# Fitting a nanobody to a DUF6894 surface

The nanobody covers a helical face of a DUF6894 domain-containing protein from Methylobacteriaceae, together with a neighbouring strand and loops. This surface mixes aromatic and aliphatic side chains with several acidic ones. All structures and changes in binding described here are computed, not measured.

Target sequence: MPRYFFDTHDGEFHRDDEGSEQADFEAARKEAMIFLPEVARWEIPKDGDHRSFSVFVRDESGAIVYTGTLTYSGLRLTSAG

Starting nanobody sequence: DVQLVESGGGLVQAGGSLRLSCAASGFTLTKYNMYWGRQAPGKGREWVSGILRPGGRLAYAKSVKGRFTISRDNAKNTLYLQMNNLKPEDTALYYCARSLYYDDDRTYWGQGTQVTVSS

Predicted complex (target, then binder):
Amino acid sequence: MPRYFFDTHDGEFHRDDEGSEQADFEAARKEAMIFLPEVARWEIPKDGDHRSFSVFVRDESGAIVYTGTLTYSGLRLTSAG
Amino acid sequence: DVQLVESGGGLVQAGGSLRLSCAASGFTLTKYNMYWGRQAPGKGREWVSGILRPGGRLAYAKSVKGRFTISRDNAKNTLYLQMNNLKPEDTALYYCARSLYYDDDRTYWGQGTQVTVSS
């Protein structure tokens, strides 16, 4: 099975040196779509109200073949002061 | 049978270190999200660390980042948690868990190993 690598960027770059075998590009794309919210689940509670998370899917040649981005923005609502 | 068996807990002084192990059987570690969670007396369970599928990205709760290191040995099918600079508030029953996050997920939990940090 082809191997794909799932690098992430959330203000810092996290290189995937291990990779995972996926049946084809569509399988890798679906993995990225599921993986990105999982990263956000861990990271959003740490740093407050504006976070952006990107995944970059690389194939075995090193080419980026898919990218996705998830953005969280939160705002405390108070009386105007 | 899916089994997760934790070991390596014990009593340690504040500032000390412990290494927890989770021996997995009945499945391949790299095919699942793998986590460490903990539960202190009178409190709810909290997630401590994880290795995320795909690609093994590491995740840590804010309270342990920089002090704890999750790892795995795929050949031994074993998950580890290296805990350094332990604090009394780290006292808890520590569990490993597996989850398949993009499907009908059923989280499997181990029985846990007790970590007690004296001040």

Numbering is sequential along each chain and follows no antibody scheme. Initially, the binder's CDR2 loop lies over target Phe6, Phe35 and Val39, while CDR3 reaches target Ile34. Binder Tyr35, Trp47 and Ala59 gather around target Trp42. Each variant is made from the best design so far, the reference, and compared with it.

## Leu52 to Met

Replacing CDR2 Leu52 with Met is a predicted loss for binding. Leucine rests against target Phe35, Glu38, Val39 and Trp42, whereas the methionine variant cannot be placed reliably. A flexible, unbranched chain may fit this helical surface less well, and leucine stays.

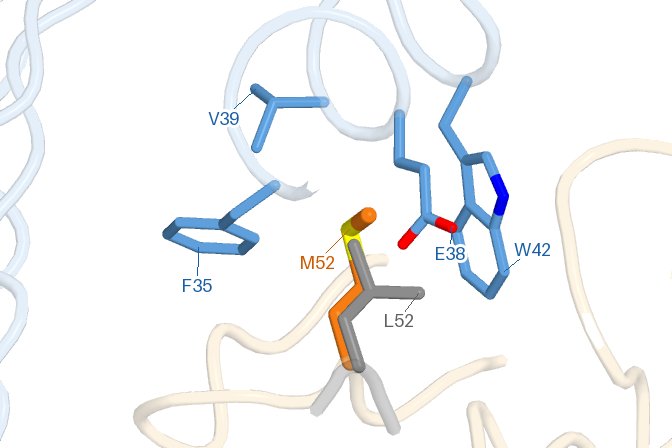
Binder Leu52 to Met, with the old side chain gray, the new one orange, and target Phe35, Glu38, Val39 and Trp42 blue. The close-ups each come from a single predicted structure, whose polar contacts are dashed; the description keeps to bonds found in a majority of the models.

## Tyr102 to Phe

The modelled consequence of Tyr102 to Phe, in CDR3, is preserved binding. The ring trades target Ile34 for Pro37, and binder Asn74 loses its hydrogen bond to target Glu18. One nonpolar contact apparently serves about as well as the other, and the reference keeps tyrosine.

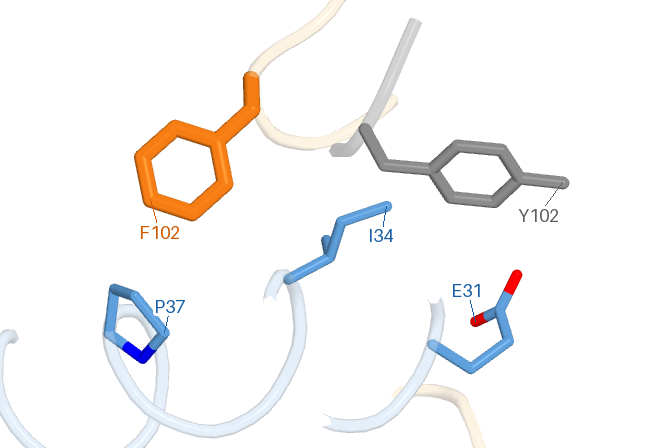
Binder Tyr102 to Phe, beside target Glu31, Ile34 and Pro37.

## Arg57 to Tyr

For the Arg57 to Tyr variant, in CDR2, we'd expect stronger binding than the reference's. Arginine forms salt bridges with target Asp10 and Glu43, hydrogen-bonds to Thr8 and lies against His14, Phe35 and Val39. Tyrosine keeps all these partners, now hydrogen-bonding to both acids and packing against Thr8 and Asp10. Binder Tyr102 also gains a backbone hydrogen bond with target Glu38 and contact with Arg41. The ring probably fills the site better while still serving its polar groups. Tyr57 is carried forward.

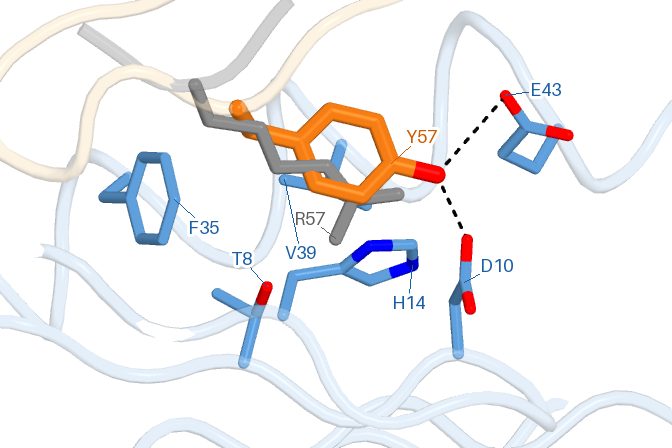
Binder Arg57 to Tyr, among target Thr8, Asp10, His14, Phe35, Val39 and Glu43.

## Tyr57 to Asn

Checked in silico, binder Tyr57 to Asn looks like a large downgrade. No trustworthy arrangement of the complex emerges. Asparagine can form hydrogen bonds, but is presumably too small to cover target Phe35 and Val39 while reaching both acids.

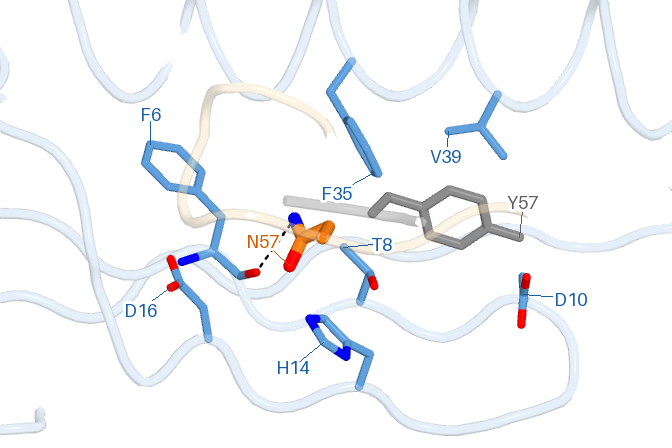
Binder Tyr57 to Asn, with target residues including Thr8, Asp10, His14, Phe35 and Val39.

## Tyr101 to Pro

Tyr101 to Pro, in CDR3, is a computed gain for binding. In the reference, tyrosine only grazes target Glu38; proline settles against both Ile34 and Glu38. Binder Tyr102 gives up its contacts with target Glu38 and Arg41, so the closer fit, or perhaps a stiffer loop, seems to outweigh that cost. Pro101 joins the reference.

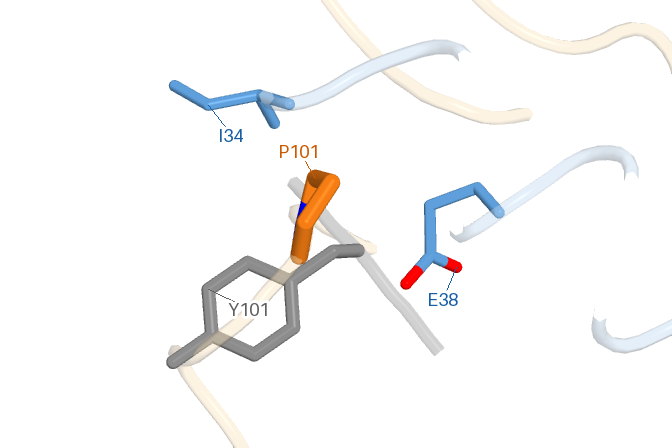
Binder Tyr101 to Pro, beside target Ile34 and Glu38.

## Gly55 to Ala

The predicted consequence of Gly55 to Ala, in CDR2, is strengthened binding. Glycine scarcely reaches target Phe6, Asp16 and Phe35, while alanine's methyl group meets both aromatic rings. It likely fills a small hydrophobic gap, and the replacement is kept.

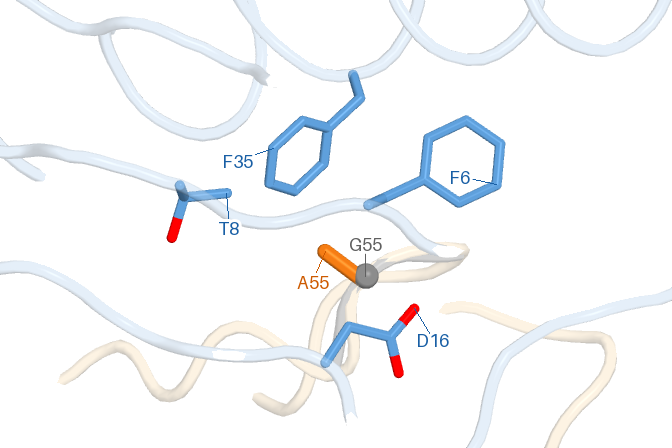
Binder Gly55 to Ala, near target Phe6, Thr8, Asp16 and Phe35.

## Leu52 to His

With binder Leu52 to His, we'd expect binding far weaker than the reference's. Leucine here contacts target Phe35, Glu38 and Val39, but histidine meets only Trp42. Binder Tyr35 and Trp47 also come away from Trp42, and Tyr57 from target His14. A flat, polar ring seems to suit this patch poorly and unsettle its neighbours.

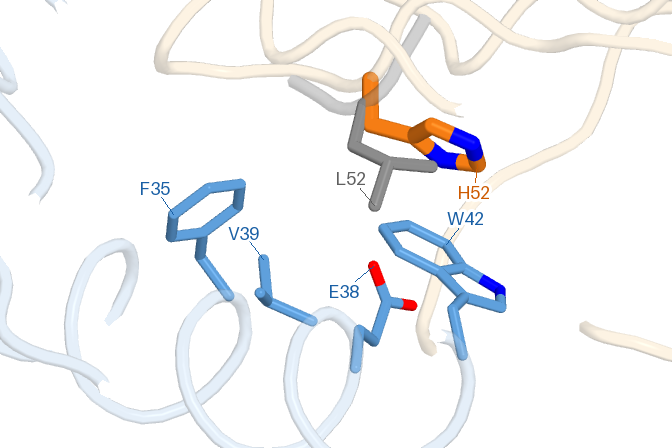
Binder Leu52 to His, with target Phe35, Glu38, Val39 and Trp42.

## Tyr57 to Phe

In the calculation, binder Tyr57 to Phe looks like a major downgrade. The ring still touches target Asp10, Phe35 and Val39, but the hydrogen bonds to Asp10 and Glu43 vanish, along with the Thr8 and His14 contacts. Only the hydroxyl is removed, which suggests that it both satisfies the acids and positions the ring.

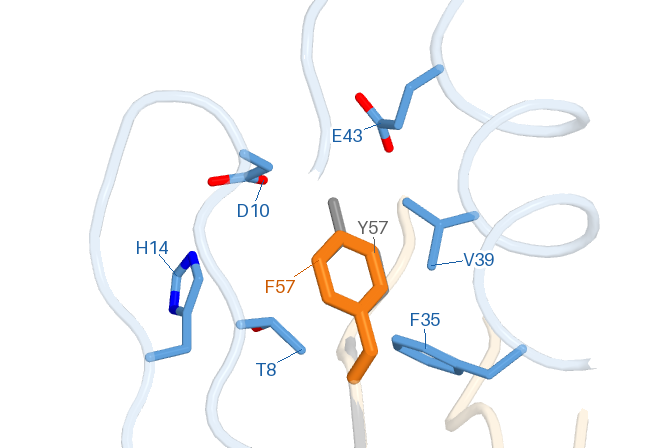
Binder Tyr57 to Phe, among target Thr8, Asp10, His14, Phe35, Val39 and Glu43.

## Tyr57 to Arg

Returning binder Tyr57 to Arg is a predicted loss for binding. Arginine restores the salt bridges to target Asp10 and Glu43 and hydrogen-bonds to His14, but lacks the ring's packing against Thr8 and Asp10. New contacts from binder Ala55 to target Asp16 and binder Lys62 to target Lys46 do not compensate. Shape appears to matter more here than complementary charge.

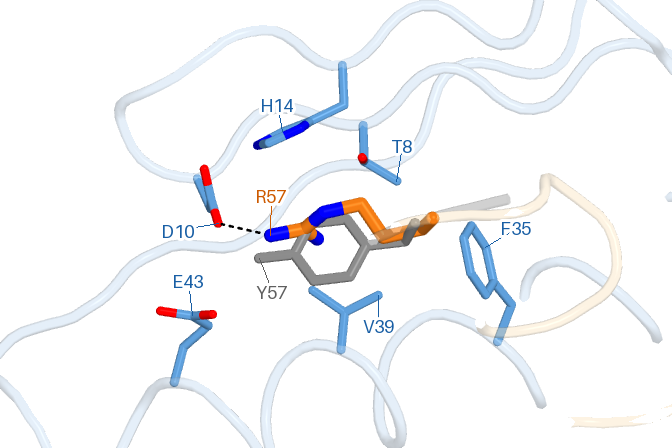
Binder Tyr57 to Arg, with target Thr8, Asp10, His14, Phe35, Val39 and Glu43.

## Leu52 to Asn

The computed consequence of binder Leu52 to Asn is greatly weakened binding. The variant's position on the target is uncertain, so its contacts cannot be read. Asparagine resembles leucine in outline, which points to its polar amide as a poor partner for target Phe35 and Val39.

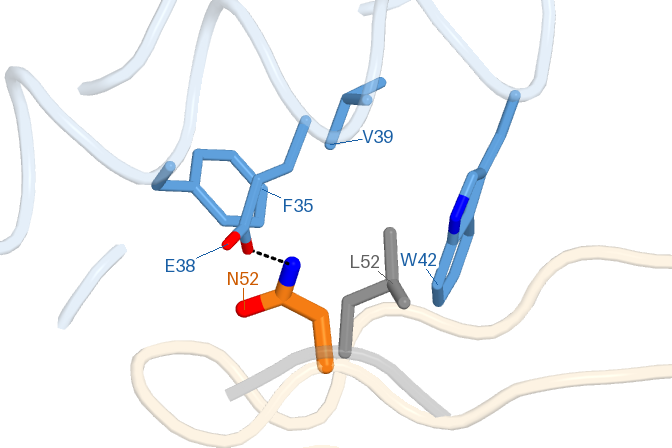
Binder Leu52 to Asn, near target Phe35, Glu38, Val39 and Trp42.

## Pro54 to Asp

For Pro54 to Asp, in CDR2, we'd expect binding to fall far below the reference's. Proline sits against target Phe6 and Phe35; with aspartate there is no dependable model of the complex. A carboxylate beside these rings and near target Glu31 is plausibly costly, and the loop may also miss proline's rigidity.

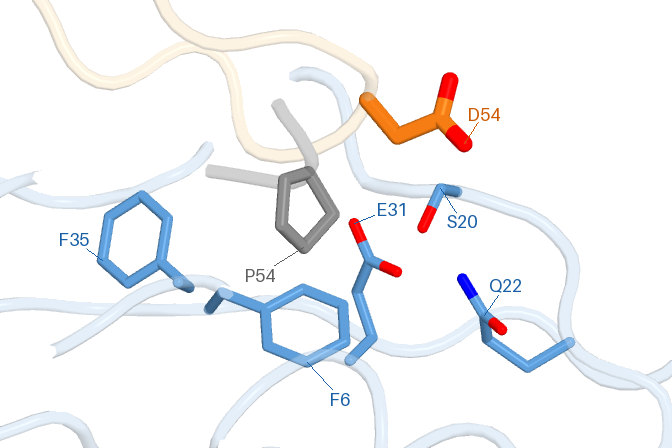
Binder Pro54 to Asp, with target Phe6, Ser20, Gln22, Glu31 and Phe35.

## Tyr57 to Val

When modelled, binder Tyr57 to Val looks like a steep downgrade. Valine retains only target Thr8 and Phe35, apparently being too short to span the site, and cannot hydrogen-bond to the acids. Target Glu38 gains a hydrogen bond from binder Tyr35 but loses contact with Pro101. Tyrosine stays.

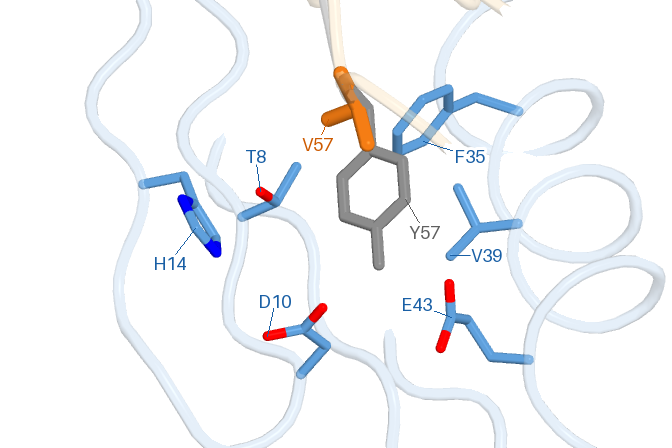
Binder Tyr57 to Val, among target Thr8, Asp10, His14, Phe35, Val39 and Glu43.

## Pro101 to Gly

Binder Pro101 to Gly is predicted to be binding-neutral. Glycine leaves target Ile34 and only brushes Glu38. Meanwhile binder Tyr35 hydrogen-bonds to Glu38, and binder Leu52 and Pro54 reach target Trp42 and Glu31, respectively. These gains may offset the loss, and the tie argues against stiffness alone explaining proline's advantage over tyrosine. The reference keeps proline.

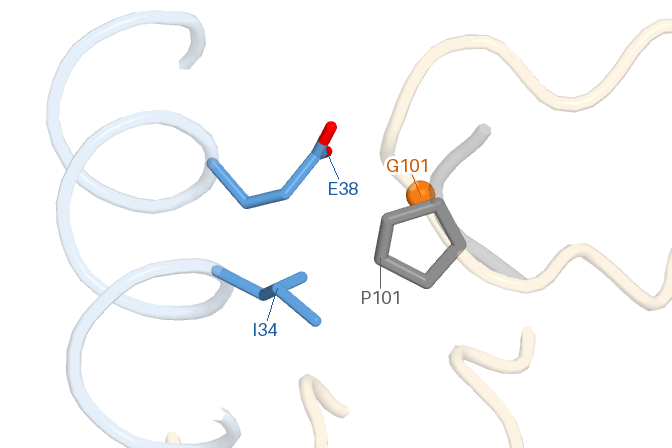
Binder Pro101 to Gly, beside target Ile34 and Glu38.

## Leu52 to Ile

The expected consequence of binder Leu52 to Ile is preserved binding. Isoleucine holds target Phe35, Glu38 and Val39 and adds Trp42, with no clear benefit. A branched hydrophobe of the same size seems to do the same job, so leucine remains.

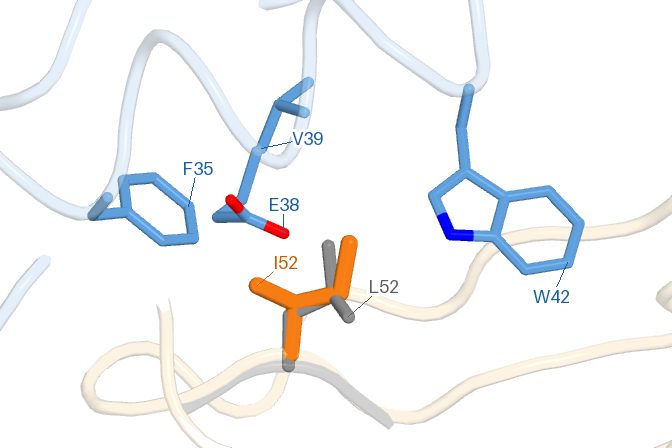
Binder Leu52 to Ile, with target Phe35, Glu38, Val39 and Trp42.

## Leu52 to Val

For binder Leu52 to Val, we'd expect weaker binding than the reference's. Valine keeps target Phe35 and Glu38 but misses Val39, while binder Tyr57 and Ala59 lose contact with target His14 and Trp42, respectively. One carbon fewer probably leaves the site underfilled.

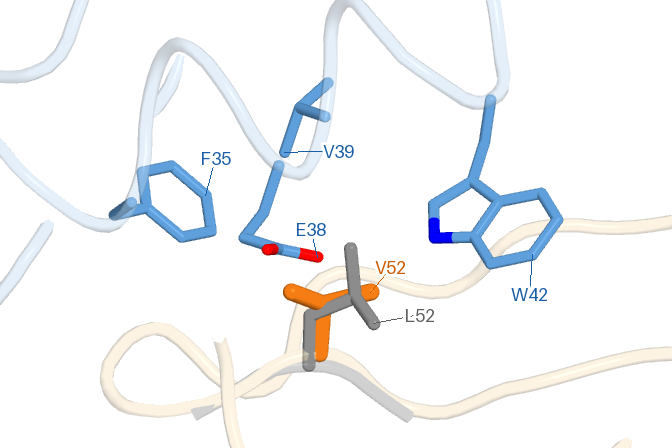
Binder Leu52 to Val, near target Phe35, Glu38, Val39 and Trp42.

## Arg53 to Tyr

Tested computationally, Arg53 to Tyr in CDR2 looks like an upgrade. The salt bridge to target Glu31 gives way to packing against that residue and a hydrogen bond to Gln22. Binder Pro54 also reaches Glu31, while target Glu38 gains a hydrogen bond from binder Tyr35 and loses contact with Pro101. A salt bridge must repay the cost of stripping water from its charges, so a ring with a neutral hydrogen bond may yield more. Tyr53 is kept.

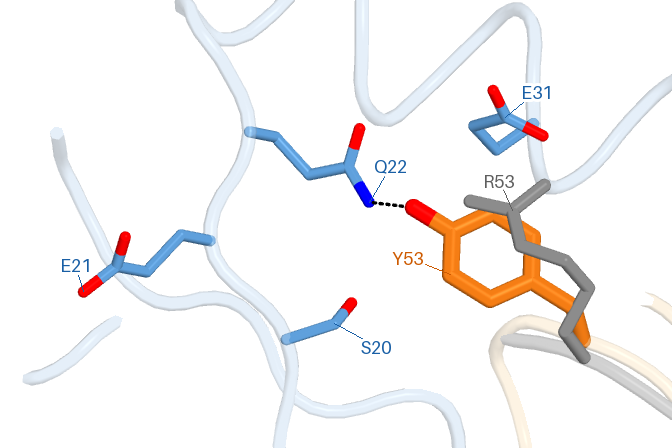
Binder Arg53 to Tyr, beside target Ser20, Glu21, Gln22 and Glu31.

## The resulting design

The best design combines Arg53 to Tyr, Gly55 to Ala, Arg57 to Tyr and Tyr101 to Pro. Its interface is modelled with confidence, and its predicted binding is far stronger than the starting nanobody's.

Final sequence: DVQLVESGGGLVQAGGSLRLSCAASGFTLTKYNMYWGRQAPGKGREWVSGILYPAGYLAYAKSVKGRFTISRDNAKNTLYLQMNNLKPEDTALYYCARSLPYDDDRTYWGQGTQVTVSS

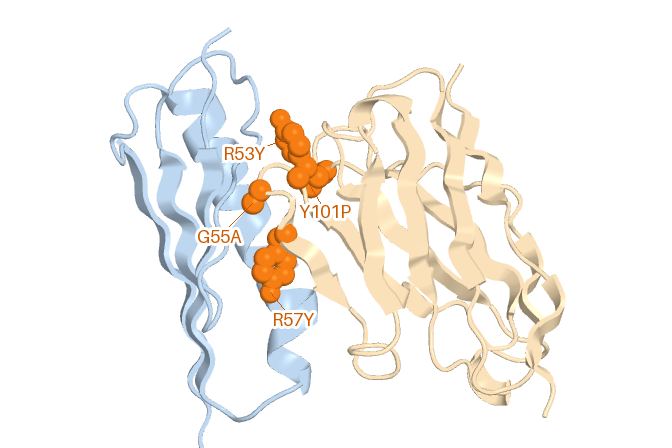
The whole final complex, with the target pale blue, the binder pale orange and the side chains that differ from the start as orange spheres.

## What this target wants from a binder

The predictions favor a CDR2 fitted closely around target Phe35. Binder position 52 prefers leucine or isoleucine, while Pro54 and Ala55 supply compact nonpolar contacts to target Phe6 and Phe35. Position 57 does best with tyrosine, whose ring covers the site as its hydroxyl reaches target Asp10 and Glu43. Tyrosine also outranks arginine at 53, so a nearby target acid need not call for a positive charge.

CDR3 appears more tolerant, accepting proline or glycine at 101 and tyrosine or phenylalanine at 102. Binder Tyr35, Trp47 and Ala59 around target Trp42, and binder Arg72 and Asn74 at target Glu18, extend the interface, though no variant tests them.

The models argue most strongly against polar residues at binder position 52, aspartate at 54, and shortening Tyr57 or removing its hydroxyl. Methionine or valine at 52 and arginine at 57 carry smaller but clear predicted costs.